Q: Which surface of the target does this minibinder cover? The target is a DUF460 domain-containing protein from a Candidatus Woesearchaeota archaeon.

The target's sequence: MTGYRKQLIIGIDPGTTTAYAILSIDGQLITLKSSKQLKLDSIVRETHQEGIPLIVGTDRRKCPEMVSKFAAKTGATKAIPDYDLSGIEKNAVTKGFDAKNAHQKDALAAAFIAYKQYEALLKRIDKALIKEGKQELSEEVKSIVITKKISIKKAVNMIEESLPLVRSY

The 78-residue starting binder: MNKIEEKYKEYGNPYYALNYIYALAESDEEFEKEVEEFLDTLSKEEFKFFKKRYLVFPNGLKMDEIVLKAFKKREEKL

The two are predicted to dock like this:
Amino acid sequence: MTGYRKQLIIGIDPGTTTAYAILSIDGQLITLKSSKQLKLDSIVRETHQEGIPLIVGTDRRKCPEMVSKFAAKTGATKAIPDYDLSGIEKNAVTKGFDAKNAHQKDALAAAFIAYKQYEALLKRIDKALIKEGKQELSEEVKSIVITKKISIKKAVNMIEESLPLVRSY
Amino acid sequence: MNKIEEKYKEYGNPYYALNYIYALAESDEEFEKEVEEFLDTLSKEEFKFFKKRYLVFPNGLKMDEIVLKAFKKREEKL
Repeated sequence: MTGYRKQLIIGIDPGTTTAYAILSIDGQLITLKSSKQLKLDSIVRETHQEGIPLIVGTDRRKCPEMVSKFAAKTGATKAIPDYDLSGIEKNAVTKGFDAKNAHQKDALAAAFIAYKQYEALLKRIDKALIKEGKQELSEEVKSIVITKKISIKKAVNMIEESLPLVRSY
Repeated sequence: MNKIEEKYKEYGNPYYALNYIYALAESDEEFEKEVEEFLDTLSKEEFKFFKKRYLVFPNGLKMDEIVLKAFKKREEKL
């Protein structure tokens, strides 16, 4: 099955210089950018050129306004850490990536912490769907499970109940 | 071709298509007009299916409020 858009995990570090990182849900870095006076709408548009934003993260316990607005605009689920990430923790999760400045490092850390928060769930969803031969539902099931916080089985049932009963044609 | 129709054909999912178009819309009013125009092109059965598929996904966004309002307007024409 082709034609599904790639689902994305976004990390945003807002400020005078704003940075953002876009990951695939497999944890692969797609985009890492920073700019002075970067507008929310620019991040939203760039993100949708790459795929469907599923999760948006921050490196701060108190969620920045821009991250909340991104979530509200796109429908992405907010991933907020239990505490502000330290410089040591940010260095650890961003090791091996060439962030050009501290803002990019913070945005990348935000994205990877969000990825780590959901990695086990995303793998469990794929494993369950493979077992049932329903891999074509992967994107929709991940969206529903994460946004509505319901079981994989319930998400599959909701999706399948919305499909037509096709008998001919 | 209507922008929503193009994305709906591409994604195979009403919610994802509307999410994409909403993200690129210049205003909520422009988006609402585009949704209403698109829904008016659908047959009764096509509309029922589109609405049913969409309703799996909404989670209380501003986009959802606009779309649900447009669904109600289309239903009043049936």

A: A mostly helical surface. The binder's second helix lies near target R45, H48 and T74, while its fourth lies near target E140, I144 and S162. All structures and outcomes here are computed, and only experiments could confirm them.

Q: In the first trial, is Y11→F + L24→R + F57→Y predicted to improve on the starting design?

A: No, it is a large step backward, with no reliable placement on the target. Originally, binder Y11 hydrogen-bonds to target R5, binder L24 rests against target R45, and binder F57 covers target E140 and I144. Losing a hydroxyl at 11 or putting a positive charge beside R45 could hurt, but no substitution is isolated.

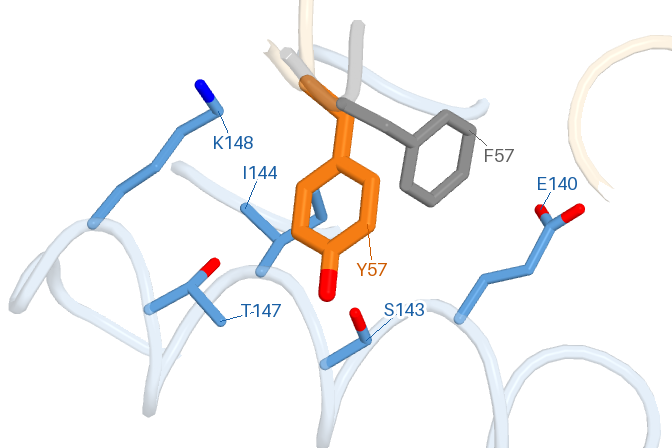
F57→Y on the earlier pose near target E140 and I144, with the old side chain gray, the new one orange and target residues blue. Only one of the repeated predictions is pictured each time, with dashes for its possible hydrogen bonds; the text follows the consensus of the predictions, so the two can differ.

Q: Does N19→I improve predicted binding?

A: Yes. Binder N19 hydrogen-bonds to target H48 and the backbone of T74, whereas isoleucine simply nestles against T74. Binder A23 and L61 also lose contacts, so the gain is hard to explain, though nonpolar contact may compensate. This becomes the running best.

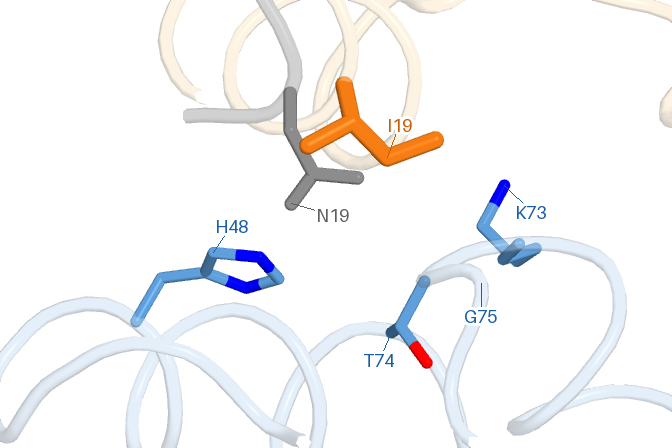
N19→I beside target H48 and T74.

Q: Does E10→D strengthen the binder's modelled hold?

A: No, it gets far weaker, and no dependable complex emerges. Binder E10 only grazes target G3 and Y4, which does not explain the drop. Aspartate keeps the charge but is less suited to helices, so it might unsettle the binder's first helix.

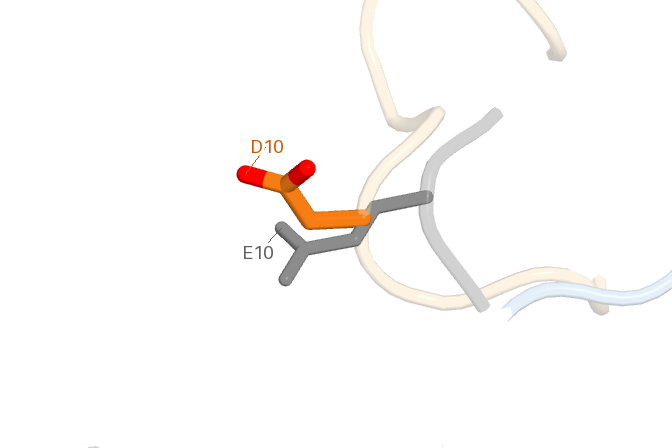
E10→D on the earlier pose, with no target residue close enough to draw.

Q: How does predicted binding shift, if at all, with F49→N + V56→I + F57→H?

A: Sharply downward. Binder F49 leans on target P164, which asparagine hardly reaches. Binder I56 keeps valine's contacts with target I144 and M158 and adds I159 and S162, while binder H57 retains phenylalanine's partners and adds a hydrogen bond to target E140. Those additions may not repay the replacement of two hydrophobic rings with polar groups.

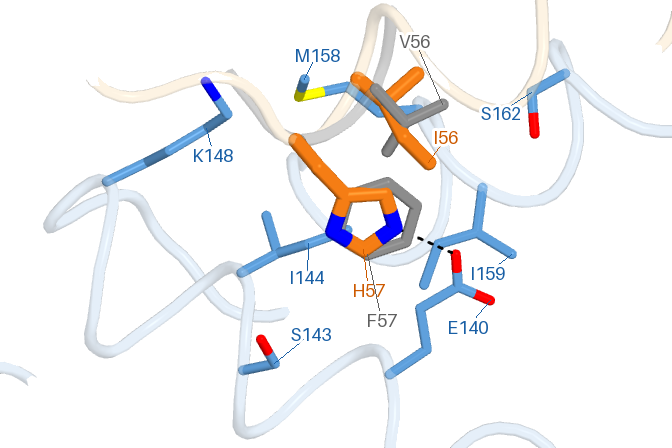
V56→I + F57→H among target E140, I144, M158 and S162.

Q: Does N13→E + I19→A + R53→G give stronger predicted binding than the running best?

A: No, it weakens greatly, leaving the binder's position uncertain. Binder N13 hydrogen-bonds to target E140, and binder R53 forms a salt bridge with that same glutamate. Removing the arginine and adding a negative charge plausibly turns attraction into repulsion. Alanine at 19 also offers less surface to target T74.

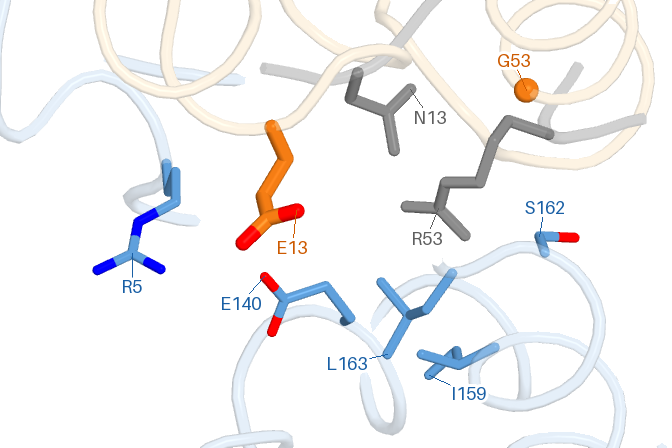
N13→E + R53→G near target E140, S162 and L163.

Q: Is G12→F a predicted improvement on the running best?

A: No, it is a major setback, without a credible bound arrangement. Binder G12 makes no lasting target contact, but lies in the loop between Y11 and N13, which both do. That turn may need glycine's backbone freedom or lack room for a ring.

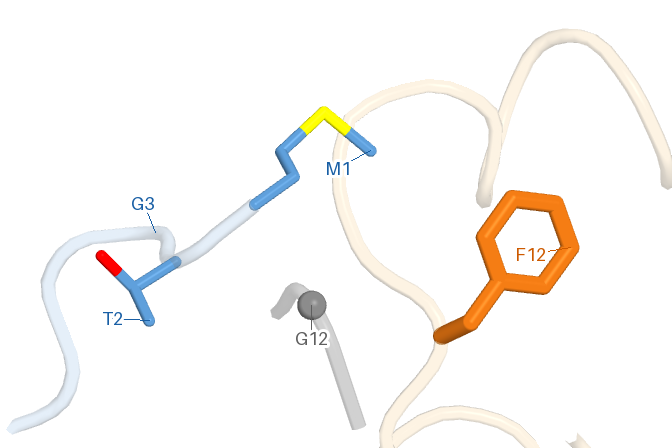
G12→F on the earlier pose near target M1, T2 and G3.

Q: Does K9→E + Y20→W + F49→L improve modelled binding?

A: No, it makes it much worse, and the binder finds no convincing fit. Binder Y20 lies against target H48 and binder F49 against target P164, while binder K9 has no regular partner. Resizing both rings could spoil the fit, although the charge reversal at 9 may also contribute.

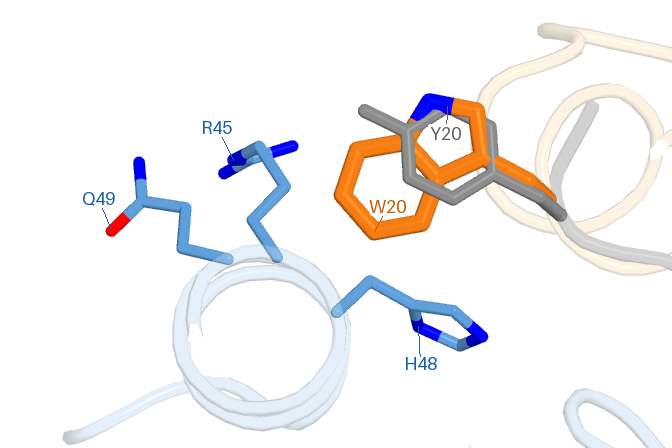
Y20→W on the earlier pose near target R45, H48 and Q49.

Q: Does I19→N + I21→G + A70→V strengthen the predicted hold?

A: Yes, and all three carry into the new running best. Binder N19 regains its hydrogen bonds to target H48 and the T74 backbone. Elsewhere, binder A23 again meets H48 and binder E10 pairs with target R5, though Y11 and Y16 lose some contacts.

Binder positions 21 and 70 have no steady target contact before or after. Since asparagine earlier lost to isoleucine, these two substitutions may help indirectly, perhaps by adjusting how the binder's helices sit together.

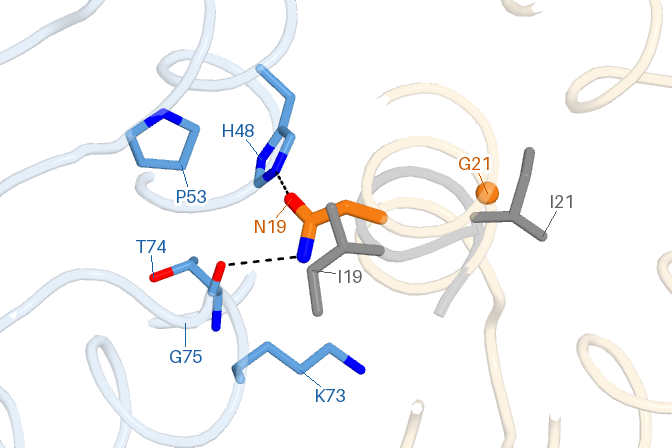
I19→N + I21→G near target H48, K73 and T74.

Q: Which way does predicted binding move with N19→V?

A: Downward. Valine touches target T74 but cannot make asparagine's two hydrogen bonds, and binder E10 and Y16 lose their bonds to target R5 and S143. Isoleucine gave up the same two hydrogen bonds and came out ahead, so either valine is too small to compensate or the surrounding substitutions alter what suits position 19.

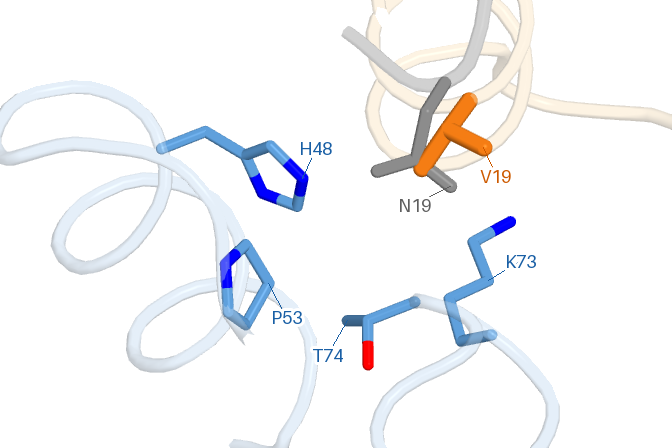
N19→V beside target H48 and T74.

Q: Does L24→F + T41→S bring stronger predicted binding than the running best?

A: Yes, and it becomes the running best. Binder L24 contacts target R45, while the broader phenylalanine spans R45 and Q49. The backbone hydrogen bond from position 24 to R45 gives way to bonds from binder A23 and A25, and binder E10 loses its salt bridge. Position 41 has no steady target contact either way, so the ring is the likelier cause, though it is not tested alone.

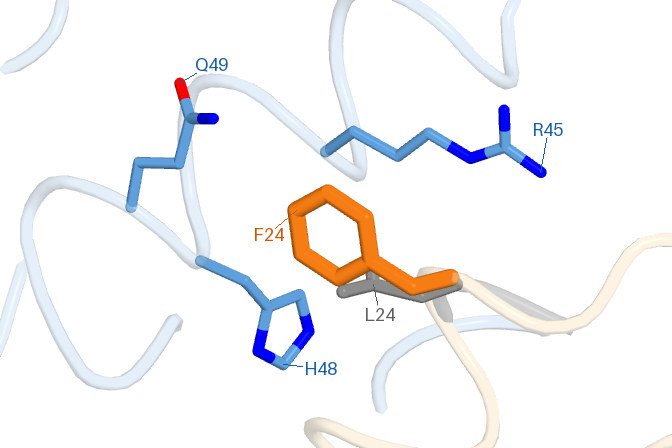
L24→F beside target R45, H48 and Q49.

Q: Is Y16→N + K52→R + L61→Y expected to improve on the running best?

A: No, it falls far behind, with no trustworthy placement. Binder Y16 lies against target R5 and I52 and hydrogen-bonds to S143, a span asparagine probably cannot cover. Binder K52 touches target S162 and binder L61 touches target A72 and G75, where larger side chains might crowd the interface.

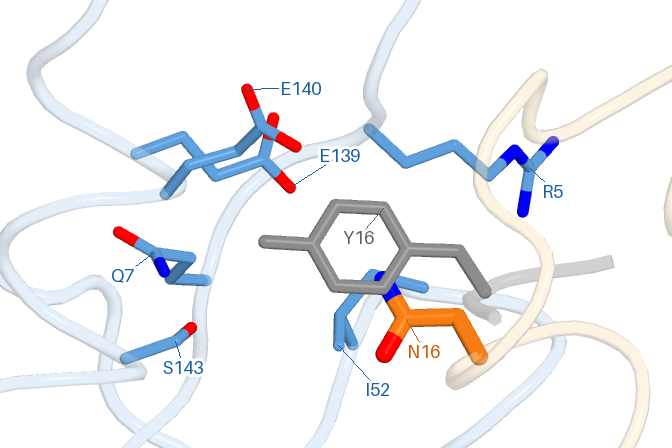
Y16→N near target R5, I52 and S143.

Q: Does Y16→L + Y22→E + R53→N improve predicted binding?

A: No, it is much worse, and the complex is poorly defined. Leucine lacks the hydroxyl that binder Y16 offers target S143, glutamate removes the binder ring resting on target K73, and asparagine cannot make R53's salt bridge to target E140. Any of these could be responsible.

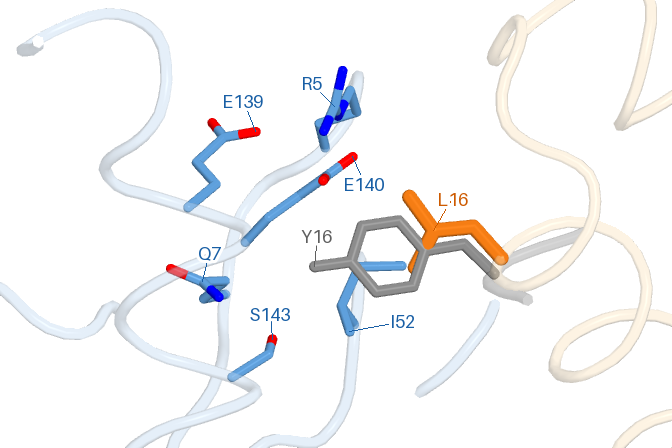
Y16→L on the earlier pose near target R5, I52 and S143.

Q: Does A23→G + F24→L + D28→E strengthen the modelled hold?

A: No, it weakens it severely, and no reliable binding mode remains. Glycine removes the binder methyl group touching target H48 and may loosen the helix, while leucine gives up the ring across target R45 and Q49. Binder D28 has no steady target contact. Earlier designs dock with L24, so that reversal alone seems an insufficient explanation.

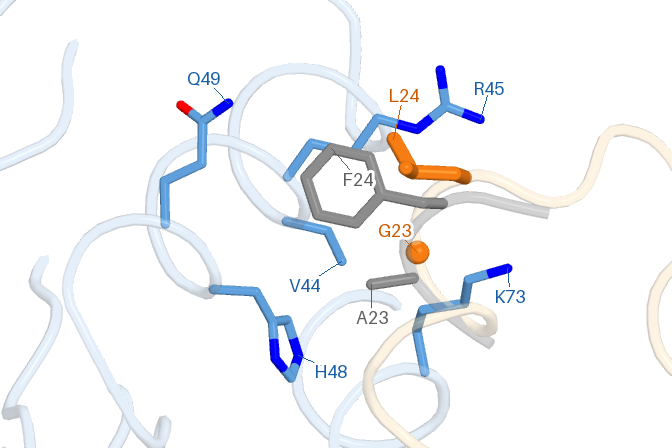
A23→G + F24→L on the earlier pose near target R45, H48 and Q49.

Q: How does predicted binding shift with Y20→H + F49→V + R53→I?

A: Steeply downward. Binder H20 only skims target H48, and binder V49 loses target P164 and just brushes L165. Binder I53 touches target L163 and V166 but forfeits arginine's bonds to E140 and S162. Binder N13 also lets go of E140, so that charge probably loses much of its polar support.

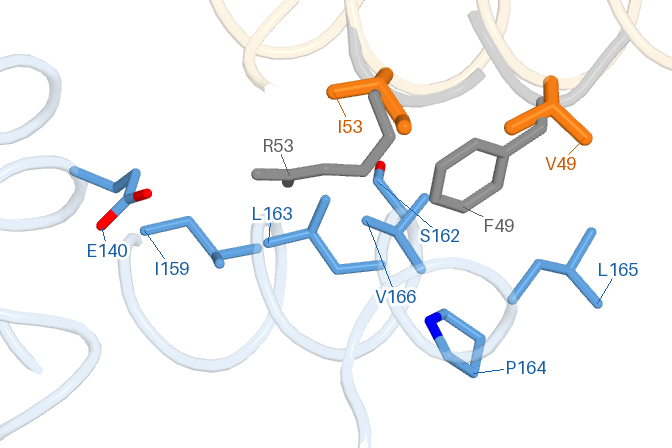
R53→I + F49→V near target E140, S162, L163 and P164.

Q: Does M63→K give stronger predicted binding than the running best?

A: No, it roughly matches it and is not kept. Neither side chain makes steady target contact. Binder N19 loses its bonds to target H48 and T74, while binder A23 gains a backbone bond to target K73 and binder F24 reaches target V44 and H48. These changes may offset one another.

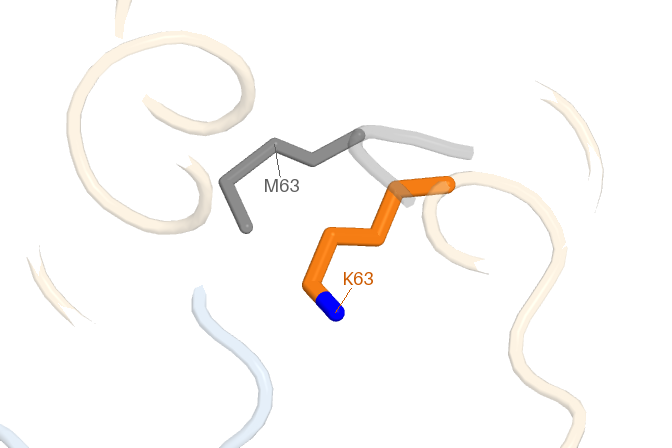
M63→K, with no target residue close enough to draw.

Q: Which design is best overall?

A: The one from the tenth trial, carrying I21→G + L24→F + T41→S + A70→V, with asparagine restored at 19. Its interface is confidently modelled, and it is predicted to bind far better than the start.

Its sequence: MNKIEEKYKEYGNPYYALNYGYAFAESDEEFEKEVEEFLDSLSKEEFKFFKKRYLVFPNGLKMDEIVLKVFKKREEKL

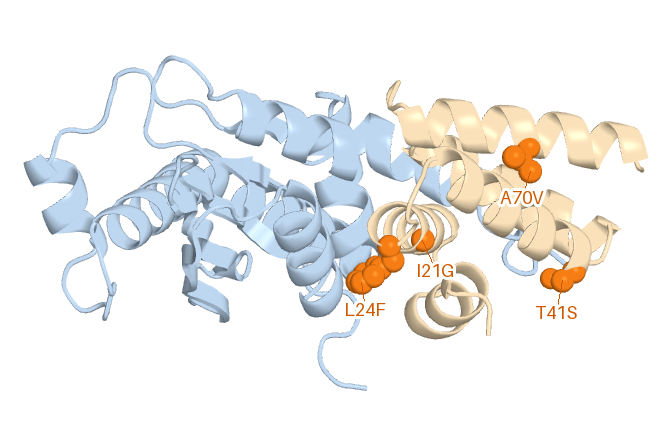
The final complex, with the target pale blue, the binder pale orange and side chains that differ from the start as orange spheres.

Q: What does this target want from a binder?

A: The predictions favor aromatic side chains along the binder's second helix: Y16 across target R5, I52 and S143, Y20 against H48, Y22 against K73, and F24 over R45 and Q49, with small A23 fitting beside H48. Position 19 depends on context, with asparagine in the best design and isoleucine helpful earlier.

Around target E140, they favor a hydrogen-bond donor at binder 13 and arginine at 53. Hydrophobic binder F49 covers target P164, while binder V56 and F57 cover target I144. Most of these preferences come from combined substitutions, so their individual weights are uncertain.

The predictions argue against acidic side chains near target E140, removing binder R53, and shrinking the interface rings. They also disfavor aspartate at binder 10, phenylalanine in place of binder G12 and, in the later design, valine at 19.